The target is a peptidase from Rikenellaceae, and the sequence shown may be only one domain of it. The site poses a mixed chemical problem. Its middle is greasy and partly aromatic, with W126, Y128, F132, P133, I134, L137 and V140, while positive charge crowds the edges, with R39, R40, R66, R70, K127 and R155. A binder has to bury oily side chains against the middle and still answer the charges around it.

Target sequence: MSLRSRVAERADELLAYCKRNGYNSRVALFVDLSLHSGRRRFVVWSFEQQRPILCCPVSHGSGAQRSHVRSRYAEVSNEDGSHLSSIGRALVAERYEGSYGVAYRLDGLDETNSNLRSRCVVLHGWKYTTSFPIYPLATVGSWGCPVLSTPMMRRVDEILKNESNVVLLSFV

The starting binder is a 77-residue helical miniprotein. Helix 1 and helix 3 supply most of its contacts, and a C-terminal loop reaches toward R40.

Starting binder sequence: QTMKEEMKEYRKLIKKIIGMLDDPEYAKDFLKDQLGFDGSYEEIMKKLDKEFDKVEKRIEKKYDEYFDDFFDDDDFN

Co-folded model of the target and the binder:
């Protein structure tokens, strides 16, 4: 099943959730953590157009003690100090300028990712997270953050800065 | 250059950069193979970074033309 199909299957349920809870019903973000890190697996989805409007690789938490460690496939955890990504719905919260440029704080909306904020897991950019698929090469993992390439984070920011209460769904 | 040729160069450069960042043995072997280049680790990384920037700038300008062609996972395998 393609990335688009896996996202489309989840998009209708997420839209209903967003409408019920007063979250953004125009766009959402998706991360398919089941895929190899060198593939496209980050999606900006338009609910209005029922299609992806951006698709690219994204780094996941490697679990490693050292930064810049390659990681092919995600393991997931909500535990502080695990350096792993979490599954679940997250609110894309405050925009700010961090060490790597523009970033967005993330608030977990599920039990599986309730610690995102306290763990300082944020959506941000990094130069060597690639804009295009590099499979079978793996991206460099983070310590739990979903990390886009600098150009893709810039494009995502152009969308997000004009929206409110966007939800990011990370799934396997 | 075609988009396929650009992507091949892009992957080649990112493989070198990630190897230099993540793999001490790769970095050691790469520096050894550059015996005719008397630069340091830092100088080599700066050169790779500049080459990467040039390729990324070229292909980034084409992202919107390229986007629909990358909905299938097999496009660059």
């Amino acid at each position: 099943m393609s990335l688009r199909s896996r996202v489309a299957e989840r998009a209708d349920e997420l839209l209903a959730y967003c409408k019920r809870n007063g979250y953004n019903s125009r766009v959402a973000l998706f991360v398919d953590l089941s895929l190899h890190s060198g593939r496209r697996r980050f999606v900006v989805w338009s609910f209005e157009q029922q299609r992806p409007i951006l698709c690219c690789p994204v780094s996941h938490g490697s679990g490693a003690q050292r930064s810049h460690v390659r990681s092919r496939y995600a393991e997931v955890s909500n535990e502080d100090g695990s350096h792993l990504s979490s599954i679940g719905r997250a609110l894309v919260a405050e925009r700010y300028e961090g060490s790597y440029g523009v970033a967005y704080r993330l608030d977990g909306l599920d039990e599986t990712n309730s610690n995102l904020r306290s763990r300082c897991v944020v959506l941000h950019g990094w130069k060597y997270t690639t804009s295009f698929p590099i499979y079978p090469l793996a991206t460099v993992g983070s310590w739990g953050c979903p990390v886009l390439s600098t150009p893709m984070m810039r494009r995502v920011d152009e969308i997000l800065k004009n929206e409110s209460n966007v939800v990011l769904l990370s799934f396997v | 250059q075609t988009m396929k040729e650009e992507m091949k160069e892009y992957r080649k450069l990112i493989k070198k950069i990630i190897g230099m960042l993540d793999d001490p043995e790769y970095a050691k072997d790469f520096l050894k193979d550059q015996l005719g280049f008397d630069g340091s680790y830092e100088e080599i990384m700066k050169k790779l970074d500049k080459e990467f920037d040039k390729v990324e700038k070229r292909i980034e300008k084409k992202y919107d033309e390229y986007f629909d062609d990358f909905f299938d996972d097999d496009d660059f395998n």

Everything here, structures and binding changes alike, is computed by a model judging predicted interfaces; nothing has been measured. Each trial alters the working design, meaning the best one so far, and a variant takes its place only if it is predicted to bind better.

Trial 1 makes the replacements M3D+L21R, both in helix 1. M3 has no steady contact with the target, while L21 packs against the target's W126 and Y128. The predicted verdict is a large loss, and the working design stays. The model cannot place this variant confidently, so its contacts can't be read. A likely problem is that arginine brings a positive charge to a spot where leucine offered oil to two aromatic rings.

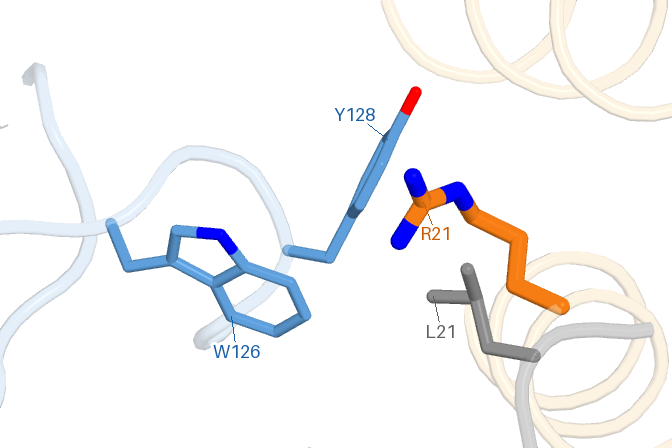
L21R, in orange, is laid over the earlier pose with the old leucine in gray and the target's W126 and Y128 in blue. The close-ups each come from a single predicted structure, whose polar contacts are dashed; the description keeps to bonds found in a majority of the models.

Trial 2 combines I18V+I59D+F70W. In the working design, I18 packs on the target's R70 and V140, I59 on F132, and F70 on R40, which F70 also meets through a backbone hydrogen bond. Under these replacements the interface is predicted to become much weaker, so the working design is kept. Again there is no trustworthy pose. I59D is a plausible culprit, since it puts a charge where an oily side chain met a phenylalanine, but the three changes aren't separated.

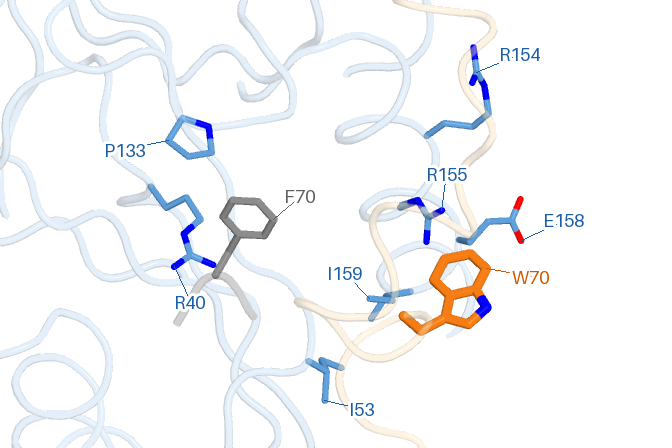
F70W is laid over the earlier pose, near the target's R40, I53, P133, R154, R155, E158 and I159.

Trial 3 tries R11I+L21K. R11 lies along the target's I134, and L21 holds the same W126 and Y128 contacts as before. The predicted effect on binding is strongly unfavorable, and the working design carries on. I11 still packs on I134, but K21 merely grazes Y128 and loses W126. Binder residue I14 also loses T130, while E60 gains a salt bridge with R154 and F71 gains contact with R4. As with arginine, the charge on lysine probably suits this aromatic patch poorly.

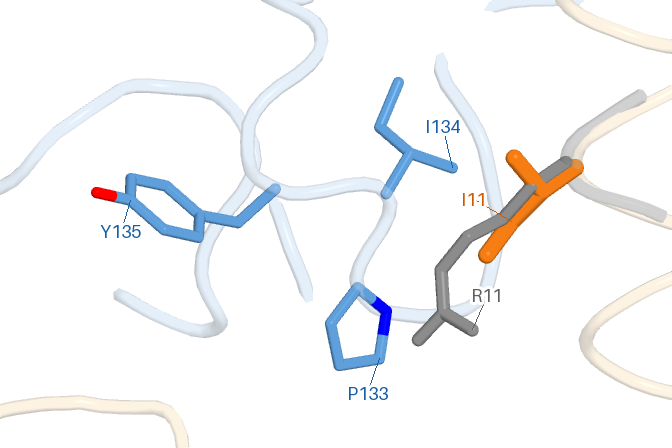
R11I is shown near the target's P133, I134 and Y135.

Trial 4 moves to helix 3 with F52T+D53Y. F52 packs on the target's K127 and Y128, and D53 forms a salt bridge with K127. Computed against the working design, the pair is strongly negative for binding and is set aside. The variant has no reliable pose. One replacement gives up an aromatic ring and the other a negative charge facing a lysine; either loss could hurt, and the trial can't say which matters more.

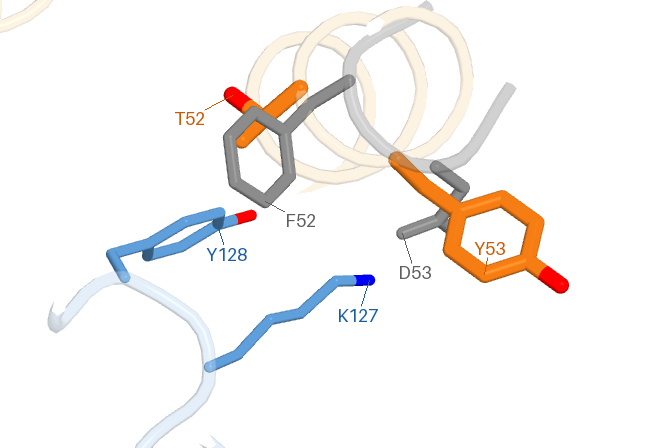
F52T and D53Y are laid over the earlier pose beside the target's K127 and Y128.

Trial 5 makes M7L+F70Y+D73N. M7 packs on the target's F132, F70 makes its packing and backbone contacts with R40, and D73, in the loop, has no steady contact. Against the working design, this variant is predicted to be a much poorer binder, so nothing is carried forward. The model offers no dependable placement, and the swaps are mild enough that the old contacts alone don't explain so large a drop.

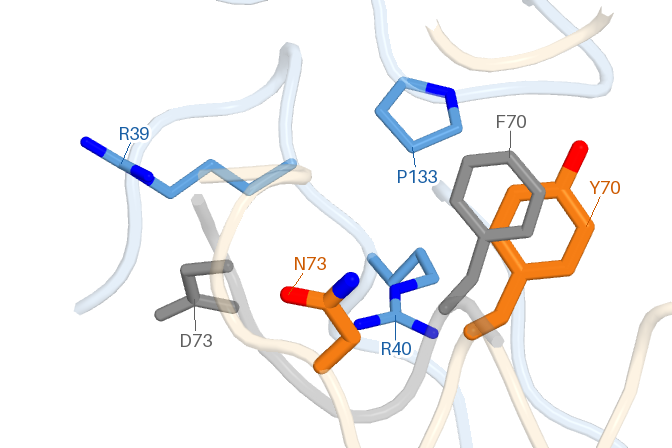
F70Y and D73N are shown near the target's R39, R40 and P133.

Trial 6 keeps F70Y but pairs it with I17M. I17, on helix 1, packs on the target's Y128, and F70 holds R40 as before. The predicted verdict is a loss, and the working design remains. M17 keeps Y128 and adds V140, yet Y70 has no steady contact, and the whole binder sits differently. The lost hold on R40 may contribute, though the shifted pose makes any single cause uncertain.

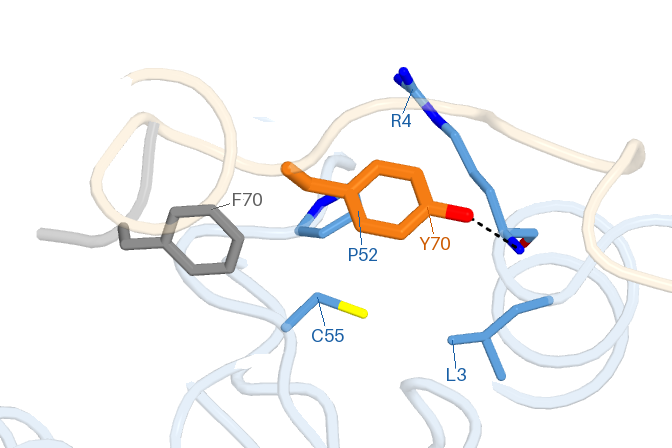
F70Y is shown with the old binder laid onto the new pose, near the target's L3, R4, P52 and C55.

Trial 7 makes I18A+E60D+D64N. I18 packs on the target's R70 and V140, E60 packs on P151 and forms a salt bridge with R155, and D64 also pairs with R155. With these replacements the interface is predicted to become far weaker, and the working design stands. The binder settles in a different pose in which none of the three new residues keeps a steady contact. Alanine's small size and asparagine's missing charge both plausibly loosen the grip.

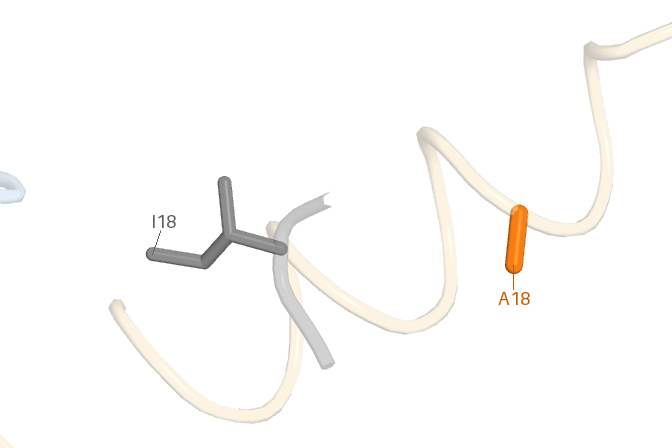
I18A is shown with the old binder laid onto the new pose, where no target residue is close enough to be drawn.

Trial 8 tests L21V+D49N. L21 packs on W126 and Y128, while D49, on helix 3, forms a salt bridge with the target's K127 and a hydrogen bond with Y128. The predicted effect is strongly unfavorable, and the working design is unchanged. No confident pose emerges. Valine is oily but smaller than leucine, and asparagine has no charge to offer K127, so each may cost something.

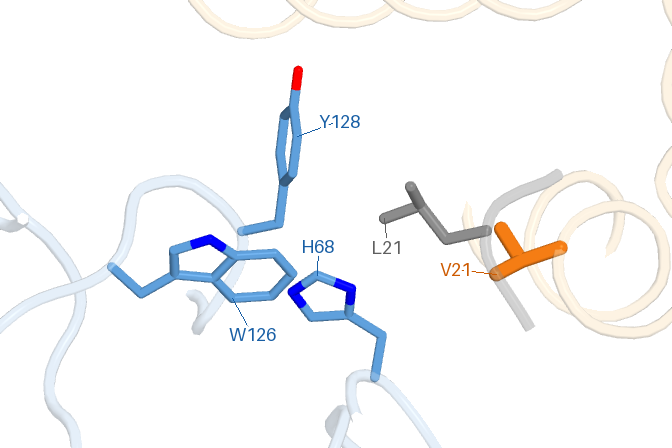
L21V is laid over the earlier pose beside the target's H68, W126 and Y128.

Trial 9 makes I18Q+F71L. I18 again packs on R70 and V140, and F71, in the loop, packs on the target's P52. Computed against the working design, the outcome is positive for binding, and this variant becomes the new working design. Q18 keeps both old contacts, adds a side-chain hydrogen bond to the backbone of A138, and makes a backbone hydrogen bond to R70. L71 still packs on P52. Glutamine's polar end probably helps, although F71L arrives with it and may share the credit.

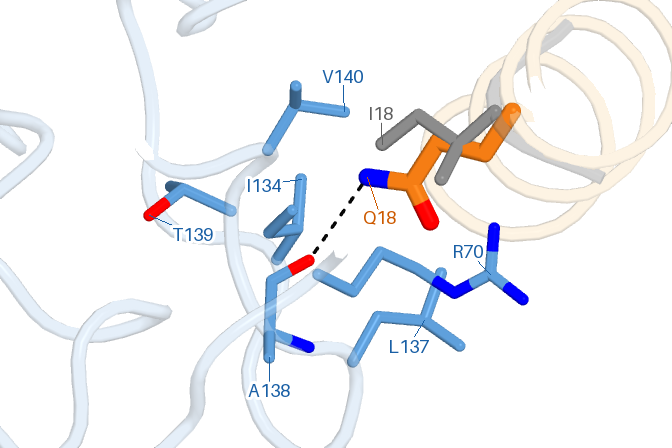
I18Q is shown near the target's R70, I134, L137, A138, T139 and V140.

Trial 10 builds on that with K15F+D22E+F30Y. K15 packs on the target's L137, D22 forms salt bridges with R66 and R70, and F30, on helix 2, touches nothing on the target. Against the working design, this variant is predicted to be a better binder, and all three replacements are carried forward. F15 still packs on L137, E22 keeps its bridge to R70 but not R66, and Y30 remains without contact. Elsewhere, D72 gains a salt bridge with R4, while Q18 loses its backbone bond to R70. An aromatic ring plausibly suits L137 better than a charged lysine does, but the three changes are not tested apart.

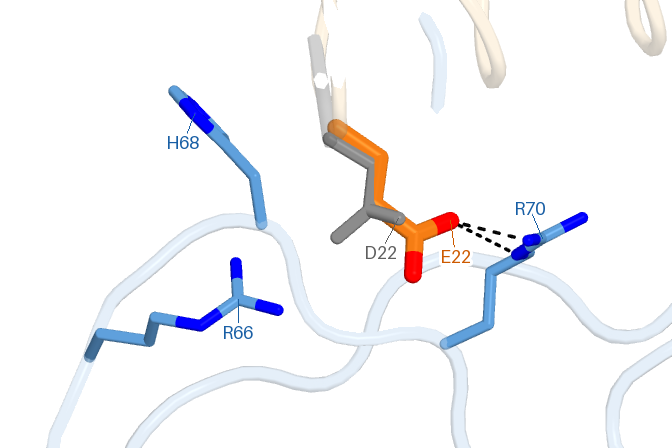
D22E is shown near the target's R66, H68 and R70.

Trial 11 makes M20I+Q34E, on helices 1 and 2. Neither old residue has a steady contact with the target. The predicted verdict is a large loss, so the working design is retained. The new residues don't touch the target either. The changes appear elsewhere: M7 loses P133, while F70 and N77 lose hydrogen bonds to R40, and E22 gains a backbone bond to R66. Why replacements away from the interface should do this is not clear from the contacts.

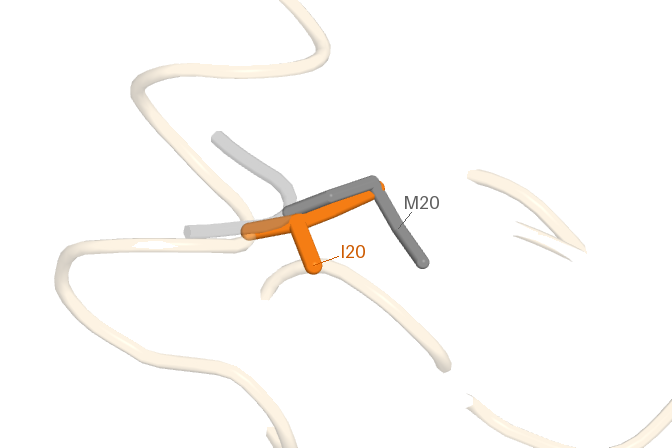
M20I is shown in a region where no target residue is close enough to be drawn.

Trial 12 tries D49L+I59A+F67L. D49 packs on and pairs with K127 and hydrogen-bonds to Y128, I59 packs on F132, and F67, in the loop, packs on the target's I53 and L54. Under these replacements the interface is predicted to become much weaker, and the working design holds. A59 and L67 keep their old partners, but L49 packs only on Y128. Losing the negative charge opposite K127 is a likely part of the cost, in line with D49N, though neither was tried alone.

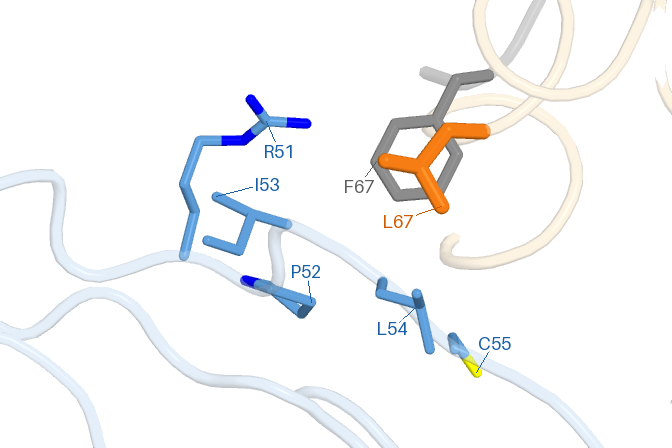
F67L is shown near the target's R51, P52, I53, L54 and C55.

Trial 13 makes M20I+I59A+E60F. M20 has no target contact, I59 packs on F132, and E60 packs on F132 and forms a salt bridge with R155. The predicted effect on binding is unfavorable, and the working design stays. F60 now packs on S131, F132, P151, M152 and R155, and A59 still meets F132. However, M7 loses P133, Y10 loses a hydrogen bond to the backbone of F132, and F52 loses T130. Alanine's smaller surface against F132 may be a weakness, but M20I is an equally open suspect.

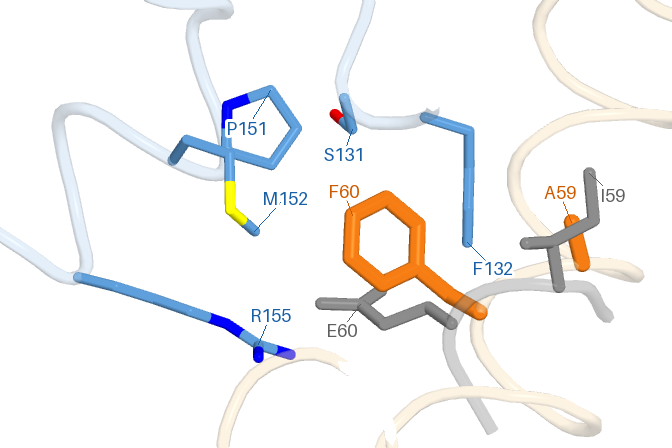
I59A and E60F are shown near the target's S131, F132, P151, M152 and R155.

Trial 14 makes Y10M+F76V. Y10, on helix 1, packs on T130, F132 and I134, and its side chain hydrogen-bonds to the backbone of S131 and F132. F76, in the loop, packs on R40 and P133. Computed against the working design, the pair is negative for binding and is dropped. M10 has no steady contact, and V76 only brushes R39. Methionine lacks tyrosine's hydroxyl and ring, which probably matters here, while the smaller valine may add to the loss.

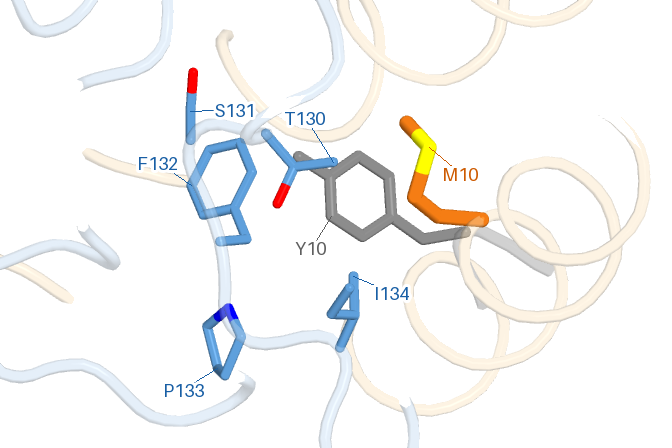
Y10M is shown near the target's T130, S131, F132, P133 and I134.

Trial 15 makes E6L+E60F. E6, on helix 1, has no steady contact, and E60 packs on F132 and pairs with R155. Against the working design, this variant is predicted to be a better binder, and it takes over. L6 still touches nothing on the target, while F60 packs on the same five residues as in trial 13. D73 gains a salt bridge and other contacts with R40, though Y10, F52 and E56 each lose one contact. The phenylalanine's broad oily contact plausibly outweighs the lost charge pairing, but E6L may also contribute.

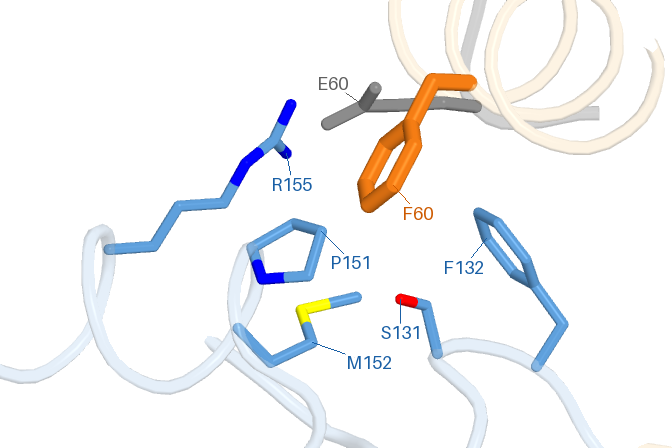
E60F is shown near the target's S131, F132, P151, M152 and R155.

This last variant is the best design overall, predicted to bind far better than the starting one. It carries E6L+K15F+I18Q+D22E+F30Y+E60F+F71L.

Final binder sequence: QTMKELMKEYRKLIFKIQGMLEDPEYAKDYLKDQLGFDGSYEEIMKKLDKEFDKVEKRIFKKYDEYFDDFLDDDDFN

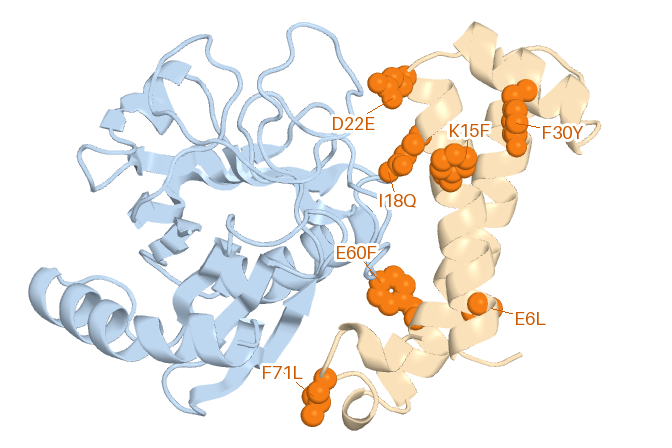
The whole final complex is shown with the target in pale blue, the binder in pale orange, and the side chains that differ from the start as orange spheres.

What does this target want from a binder? The predictions favor an oily, partly aromatic helix 1: M7, Y10, I14, F15, I17 and L21 cover the stretch from W126 to L137. Position 21 seems to need leucine's size without charge, since arginine, lysine and valine all appear in losing variants, though always with other changes. Position 10 favors a tyrosine that can both pack and hydrogen-bond. At position 18, glutamine is the one replacement that appears in a gain; valine and alanine appear only in losses.

On helix 3, the predictions favor acids at 49 and 53 facing K127, an aromatic at 52, isoleucine at 59 against F132, and phenylalanine at 60. D64 keeps a negative charge near R155, and an acid at 22 answers R70. In the loop, F70 and F76 are best left as they are, and D73 can engage R40. The things to avoid are positive charge beside W126 and Y128, the loss of acids facing K127, and trimmed side chains around F132. M20I also deserves caution: it appears in two losing variants, for reasons the contacts do not reveal. Because every trial combines replacements, these are leanings to test one at a time, not settled rules.